A lone histidine stands among the largely hydrophobic side chains that line the binding site on CsgF, a component of the bacterial curli assembly and transport machinery. The site is a face of beta strands bordered by loops, and a 72-residue minibinder lays three strands of its own against it.

Target sequence: MSTDTSLGTTKNPYPVTLTAGFDGNNQPYFLYFDPQGKPMSSPLVIPAAKPSYDSIRFTQTGDATQLRLWAAVTHTLDNSSPVPQGDNLLLALGGSVAITVNLGTWRGTVLIFVQLDAAGNVVKLVPTPDPTTENDG

Starting binder: LSPEDLKNIDVDLQNFTWKDKNGKDRDYYLVAVLAKDKDGEVQGSAYFVPASEGTPEEIVLDAKIRMYYRIQ

This is the structural model for those sequences.
């Protein structure tokens, strides 16, 4: 695995791609891939880059007719100081959304998809299970 | 506000238990809210609430009230 010292910065966010769909029991599933296309587990553990690593970009690939990436919601899990709670809702643009994971922070991150009916109408918000991001730099 | 005013606002709660960097469990709800405004446009919101903030029923009601006033 090669190390790219610019990877994970705001200018060059660490890219994670994902696909979403419904399995044979009509349950949503989400599959994540690293920059080399290698499958990642959930919860996600994103490798920290030395001091410049502070950003991750999630991009939906594949079929988006049933589930379309809508947003990311983050929450800081650091208990060492008061931090603002909630409302880090970042809307996706073009099937892609980037979050910031500042050096030395631990953030809970959930991606939110819209579920679409056959006419393309939004009928439900579908959160991903429990992705966690870490920048332990 | 009446139950009739709030009936078309969908709220979903999903419980999350996360370990912070010190290994301590932290319990949250992800609150996901979906409604249509008066022009038929879909409005959505999502946020975390510490599970200590209230009962699930209180959190859902608060989320519906917030969305109701947002879509007026």
């Amino acid at each position: 695995m090669s190390t790219d010292t610019s990877l994970g910065t705001t200018k060059n966010p660490y890219p994670v791609t994902l696909t979403a769909g419904f399995d044979g029991n009509n349950q949503p599933y989400f599959l994540y891939f690293d920059p080399q296309g290698k499958p990642m587990s959930s919860p996600l553990v994103i490798p920290a880059a030395k001091p410049s690593y502070d950003s991750i970009r999630f991009t939906q690939t594949g079929d988006a007719t049933q589930l379309r990436l809508w947003a990311a919601v983050t929450h800081t899990l650091d208990n060492s100081s008061p931090v603002p709670q909630g409302d880090n809702l970042l809307l996706a643009l073009g099937g892609s959304v980037a979050i910031t994971v500042n050096l030395g922070t631990w953030r809970g991150t959930v991606l939110i998809f819209v579920q679409l009916d056959a006419a393309g109408n939004v009928v439900k918000l579908v959160p991903t299970p429990d992705p966690t991001t870490e920048n332990d730099g | 506000l009446s139950p009739e005013d709030l009936k078309n606002i969908d709220v979903d709660l999903q419980n999350f238990t996360w370990k912070d960097k010190n290994g301590k469990d932290r319990d949250y709800y992800l609150v996901a809210v979906l409604a249509k405004d008066k022009d038929g446009e879909v409005q959505g919101s999502a946020y975390f609430v510490p599970a200590s903030e209230g009962t699930p029923e209180e959190i859902v009601l608060d989320a519906k009230i917030r969305m109701y006033y947002r879509i007026q």

The structures here are models, and every effect on binding is a computed judgment of the predicted interface, with nothing measured. Each step mutates the current lead and is compared with it, and mutations carry forward only when the variant becomes the new lead. All mutations are in the binder, and residues named from Trp70 upward belong to the target.

## Step 1: D12S and L30M

Binder Asp12, on the first strand, has no lasting target contact, while Leu30, on the second, rests against the target's Val73, Val110 and Pro127. Introduce D12S and L30M and what you get is a predicted decline in binding. Ser12 makes no steady contact either, Met30 trades Val73 for Ile112, and binder Tyr28 loses Leu77. Leucine's shape may suit this hydrophobic spot better, though the serine could also contribute.

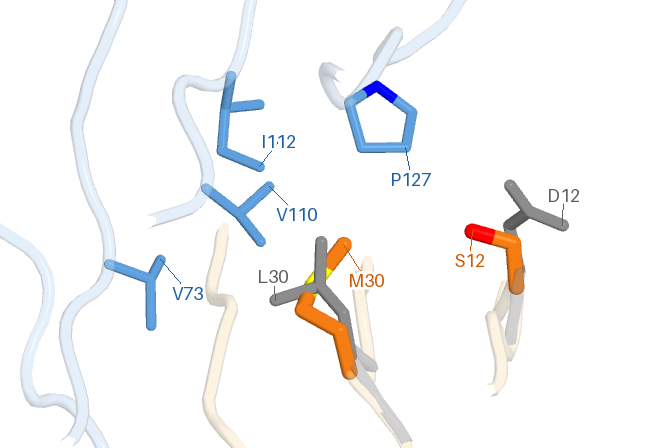
L30M and D12S, with old side chains in gray, new ones in orange, and target Val73, Val110, Ile112 and Pro127 in blue. These views use one predicted model apiece and draw its polar contacts as dashes; the description keeps to bonds found in a majority of the models.

## Step 2: F16Q and D20Q

On the binder's first strand, Phe16 lies against Val110, Pro129 and Asp130, and Asp20 grazes Leu77, Asn79 and Trp106. Owing to F16Q and D20Q, the modelled complex weakens. Gln16 only brushes Pro129, Gln20 stays peripheral, and binder Tyr28 loses Leu77. The likely cost is that a polar amide cannot replace the ring over Val110.

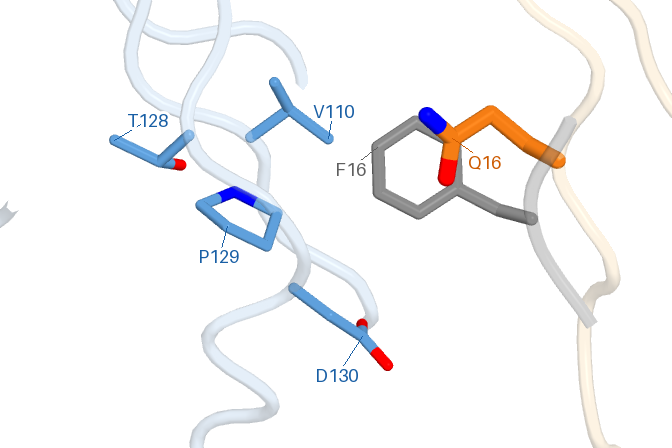
F16Q beside target Val110, Pro129 and Asp130.

## Step 3: V42F

Binder Val42, on the third strand, touches only Val122. The computed verdict on V42F: it seems to help binding, and the variant becomes the current lead. Phe42 reaches Trp70, Val114 and Leu125 as well as Val122, while binder Leu34 gives up Val122 and Leu125. The ring appears to fill a hydrophobic hollow that valine is too short to span.

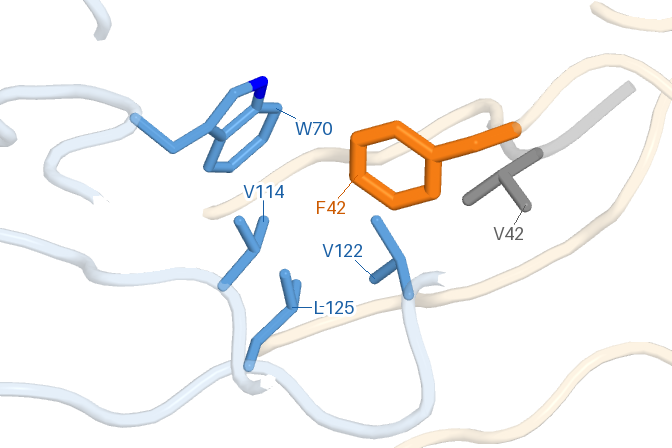
V42F among target Trp70, Val114, Val122 and Leu125.

## Step 4: L30I and F42M

Binder Leu30 meets Val110 and Pro127, and Phe42 occupies the hollow by Trp70. Introduce L30I and F42M and predicted binding declines. Ile30 keeps the same partners, but Met42 merely skims Val122. Binder Leu34 regains Val122 and Leu125, and Phe16 loses Val110. Vacating the hollow is the likelier cause, although the two mutations are not separated.

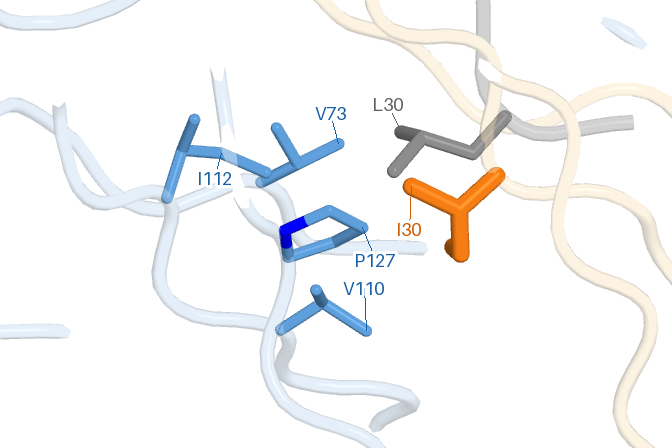
L30I near target Val73, Val110, Ile112 and Pro127.

## Step 5: F16M and P50I

Binder Phe16 contacts Val110 and Asp130, and Pro50, on the third strand, is just within reach of Pro82. Owing to F16M and P50I, the complex is predicted to weaken sharply. The variant cannot be placed reliably on the target, so there are no new contacts to read. Losing the ring at 16, disturbing the strand at 50, or both could be responsible.

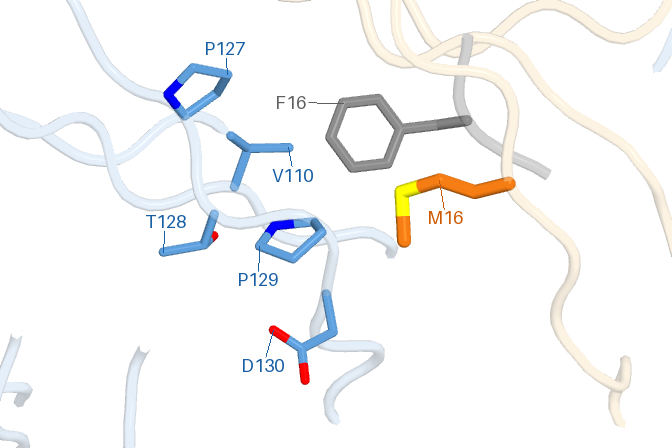
F16M near target Val110, Pro127 and Asp130.

## Step 6: D20A and F42W

Binder Asp20 brushes Leu77, and Phe42 sits among Trp70, Val114, Val122 and Leu125. The prediction for D20A with F42W: the pair seems not to matter for binding. Ala20 remains marginal. Trp42 holds Trp70, Val114 and Val122, while binder Leu34 covers Leu125 and also meets Val122. The hollow apparently accepts a larger aromatic ring, with no evident gain.

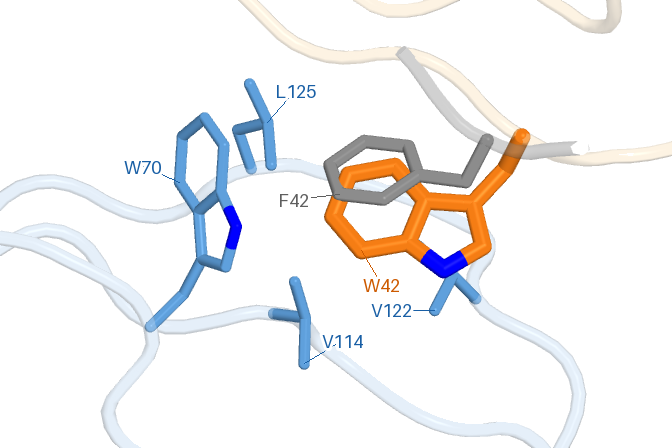
F42W among target Trp70, Val114, Val122 and Leu125.

## Step 7: Y47F and P50V

Binder Tyr47 and Pro50, both on the third strand, make only glancing contact with Val73 and Pro82 respectively. Introduce Y47F and P50V and what you get is a steep fall in predicted binding. No trustworthy bound arrangement emerges, and such light contacts do not explain why. As in step 5, a beta-branched residue replaces Pro50, but each time a second mutation clouds the cause.

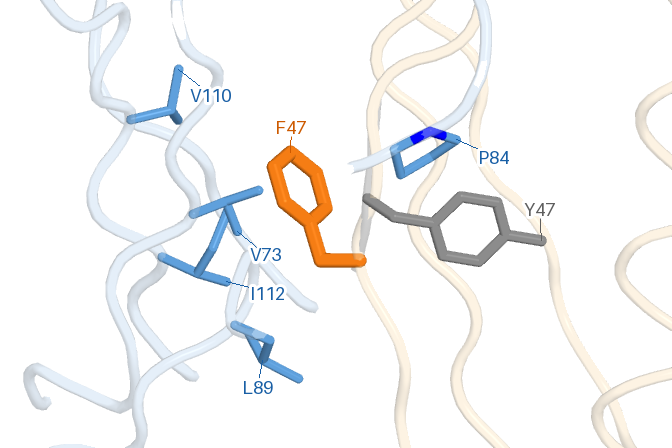
Y47F, laid onto the earlier design's pose, near target Val73, Pro84 and Leu89.

## Step 8: L34M

In the current lead, binder Leu34 on the second strand leans on Lys124. With L34M, the modelled complex holds about as before. Met34 stretches along Val122, Val123, Lys124 and Leu125. Touching more residues brings no clear benefit here, perhaps because Phe42 already covers part of this surface.

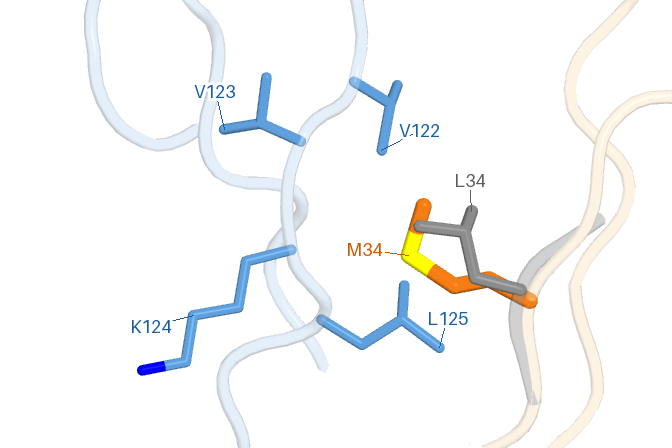
L34M along target Val122, Val123, Lys124 and Leu125.

## Step 9: D20Q and F42L

Binder Asp20 lies at the fringe of Leu77, and Phe42 spans the hollow from Trp70 to Leu125. The computed verdict on D20Q with F42L: the pair seems to hurt binding. Gln20 meets Asn79 and binder Leu34 picks up Leu125, but Leu42 retains only Val122. Valine, methionine and leucine all fall short of Trp70 and Val114, which suggests that position 42 needs a broad ring, though D20Q may share the blame.

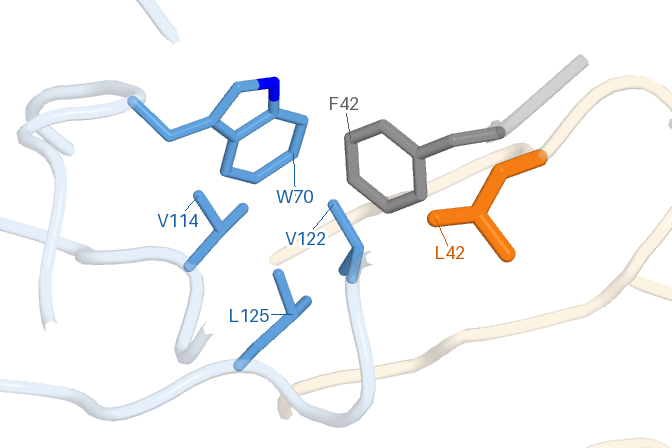
F42L facing target Trp70, Val114, Val122 and Leu125.

## Step 10: W18M and K21W

Binder Trp18, on the first strand, covers His75, Leu77 and Gly108, and Lys21, in the following loop, touches Asp78 and Trp106. Introduce W18M and K21W and what you get is no real shift in predicted binding. Met18 keeps His75 and Gly108, while Trp21 spreads over Leu77, Asp78, Asn79, Ser81 and Pro82. A loss at one position may offset a gain at the other, or neither may matter much.

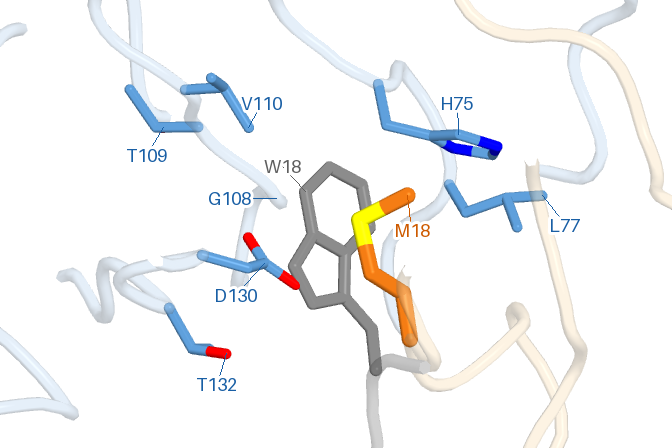
W18M near target His75, Leu77, Gly108 and Val110.

## Step 11: F48Y and E53Q

Binder Phe48, on the third strand, nestles against Val73, Thr74, His75 and Val110, while loop residue Glu53 has no stable partner. Owing to F48Y and E53Q, the predicted complex weakens. Tyr48 loses Thr74, and Gln53 finds no partner. Binder Trp18 also leaves Gly108, and Tyr28 loses its hydrogen bond to His75. The added hydroxyl may crowd this region, though the lost charge at 53 cannot be excluded.

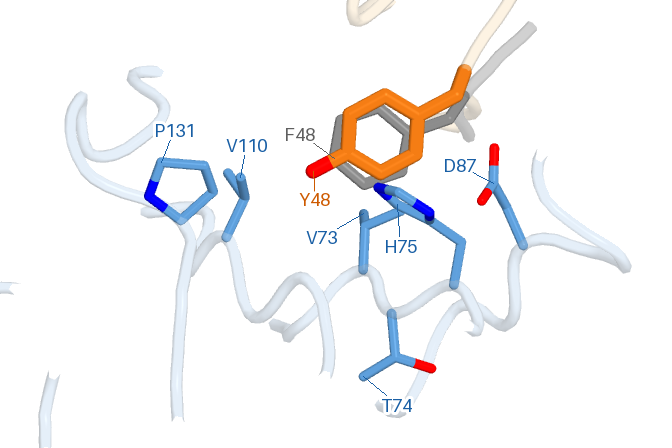
F48Y beside target Val73, Thr74, His75 and Val110.

## Step 12: F16L and A46D

Binder Phe16 touches Val110 and Asp130, and Ala46, on the third strand, faces Ile112. The prediction for F16L with A46D: the pair seems to hurt binding badly. Leu16 keeps only Asp130, and Asp46 presses against Val73 and Ile112. Burying a carboxylate among hydrocarbon side chains is usually costly, and it probably compounds the loss of the ring at 16.

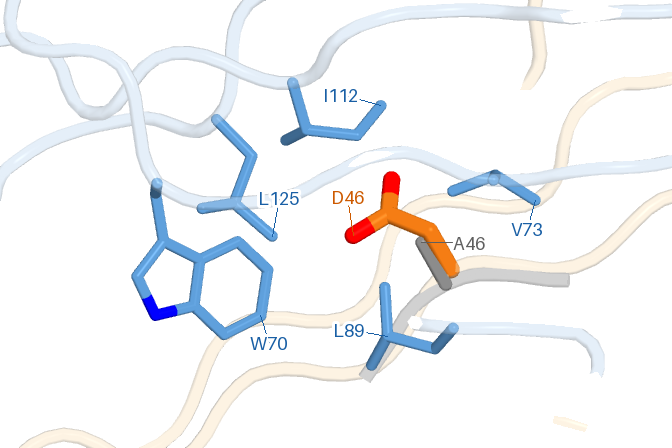
A46D near target Val73, Leu89 and Ile112.

## Step 13: P50W

Binder Pro50 has only its faint contact with Pro82. Introduce P50W and predicted binding stays about level. Trp50 lies against Val83, binder Trp18 gains Trp106, and Phe16 loses Val110. Proline is therefore not essential here, so the large drops in steps 5 and 7 may reflect beta branching or the accompanying mutations.

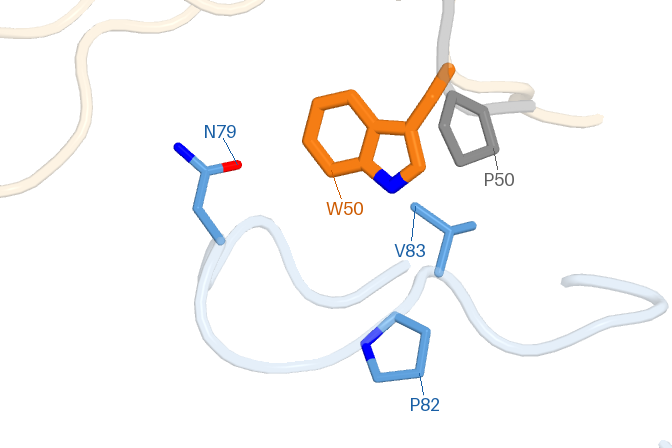
P50W near target Asn79, Pro82 and Val83.

## Step 14: V33F and A46P

Binder Val33, on the second strand, just reaches Leu125, and Ala46 sits against Ile112. Owing to V33F and A46P, the modelled complex weakens greatly. Its position on the target becomes too uncertain to interpret. Proline lacks the backbone NH used in strand pairing and may distort the third strand, while a bulky Phe33 could strain the binder's fold.

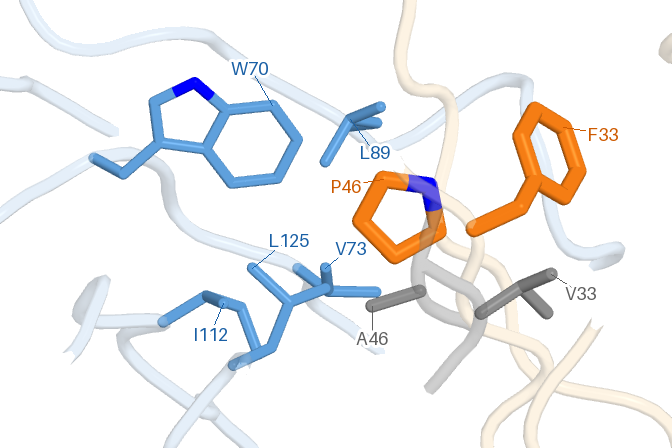
A46P and V33F, with target Val73, Ile112 and Leu125.

## Step 15: F16Y and R26Y

Binder Phe16 lies against Val110 and Asp130, while Arg26, on the second strand, has no steady partner in the current lead. The computed verdict on F16Y with R26Y: the pair seems to help binding, and both carry forward. Tyr16 keeps Val110 and hydrogen-bonds to the backbone of Thr128. Tyr26 makes no lasting contact, and binder Tyr28 loses its hydrogen bond to His75. Keeping the ring while adding a polar anchor is a plausible explanation, though Tyr26 could help indirectly.

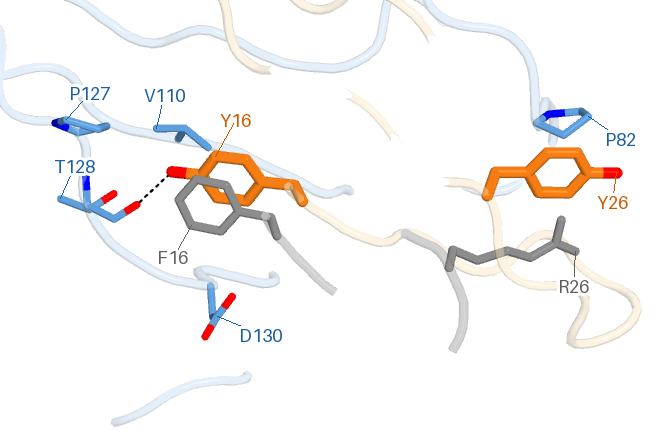
F16Y and R26Y, with target Pro82, Val110, Thr128 and Asp130.

## Step 16: A32M and L34M

On the binder's second strand, Ala32 touches Leu125 and Leu34 touches Val123. Introduce A32M and L34M and what you get is a predicted improvement in binding, making this the current lead. Met32 reaches Ile112, Leu125 and Pro127, while binder Ala46 loses Ile112. Met34 again runs from Val122 to Leu125. Since L34M alone changes little in step 8, the gain probably comes from Met32 filling hydrophobic space, alone or in concert with Met34.

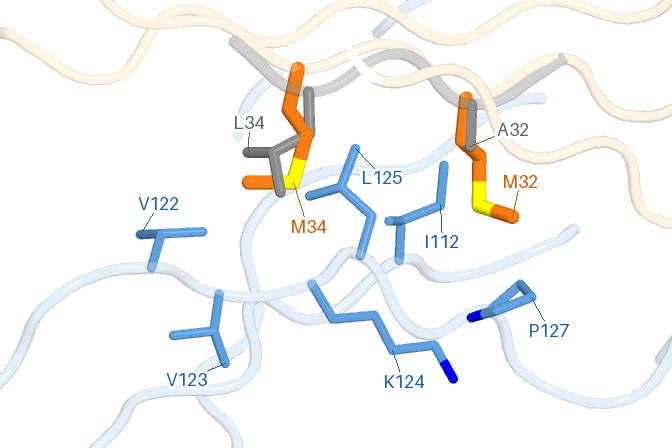
A32M and L34M against target Ile112, Val122 to Leu125, and Pro127.

## Step 17: G44P and Y47S

On the binder's third strand, Gly44 grazes Trp70 and Tyr47 grazes Val73. Owing to G44P and Y47S, the complex is predicted to weaken severely. Pro44 meets Trp70 and Leu125, and Ser47 stays marginal. Binder Phe42 loses Trp70 and Val114, and Met34 loses Val122. Proline seems to displace the ring from its hollow, although removing Tyr47 may also unsettle the binder.

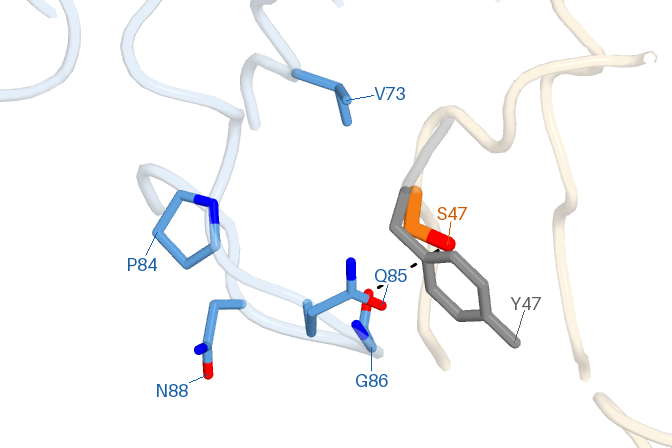
Y47S near target Val73, Pro84 and Gln85.

## Step 18: Y28F

Binder Tyr28, on the second strand, now only brushes His75 and Pro82. The prediction for Y28F: it seems not to matter for binding. Phe28 settles more closely against both, and binder Tyr16 and Trp18 pick up Pro131. The hydroxyl looks dispensable, plausibly because its hydrogen bond to His75 is already gone.

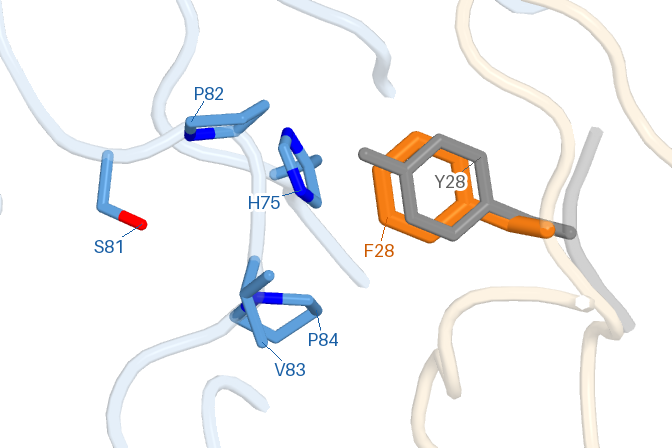
Y28F near target His75 and Pro82.

## What the target wants

The best design is the lead from step 16, carrying F16Y, R26Y, A32M, L34M and V42F. Its interface is modelled with confidence, and its predicted binding is far better than the starting binder's.

Final binder: LSPEDLKNIDVDLQNYTWKDKNGKDYDYYLVMVMAKDKDGEFQGSAYFVPASEGTPEEIVLDAKIRMYYRIQ

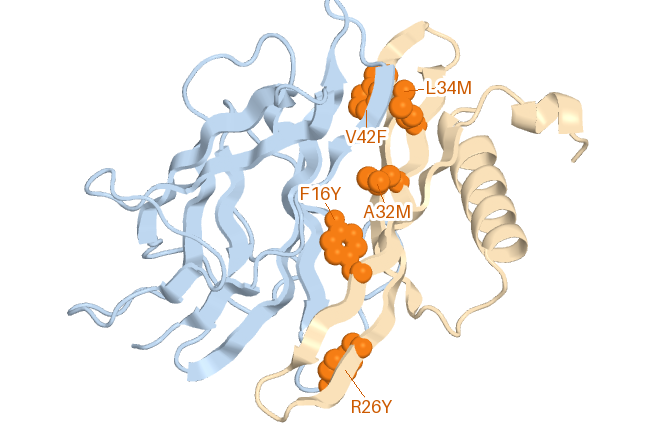
The whole final complex, with the target in pale blue, the binder in pale orange, and side chains that differ from the start as orange spheres.

The predictions favor broad hydrophobic coverage of the target's strands. The clearest preference is for an aromatic ring at binder position 42, phenylalanine or tryptophan, reaching Trp70, Val114 and Val122. Position 16 also appears to want a ring over Val110, with tyrosine adding a hydrogen bond to the Thr128 backbone. Methionine at 32 suits the surface formed by Ile112, Leu125 and Pro127, and either leucine or methionine serves at 34. Phe48 and Trp18 cover the region around His75 and Val110, and Leu30 meets Pro127, although Trp18 can give way to methionine when Trp21 accompanies it.

The predictions disfavor non-aromatic residues at 16 and 42, a charge at 46, and proline at 44 or 46. Variants that replace Leu30, Tyr47 or Phe48, or put isoleucine or valine at 50, also fare worse. Nearly all of these warnings come from paired mutations, so they mark combinations to avoid more firmly than individual residues.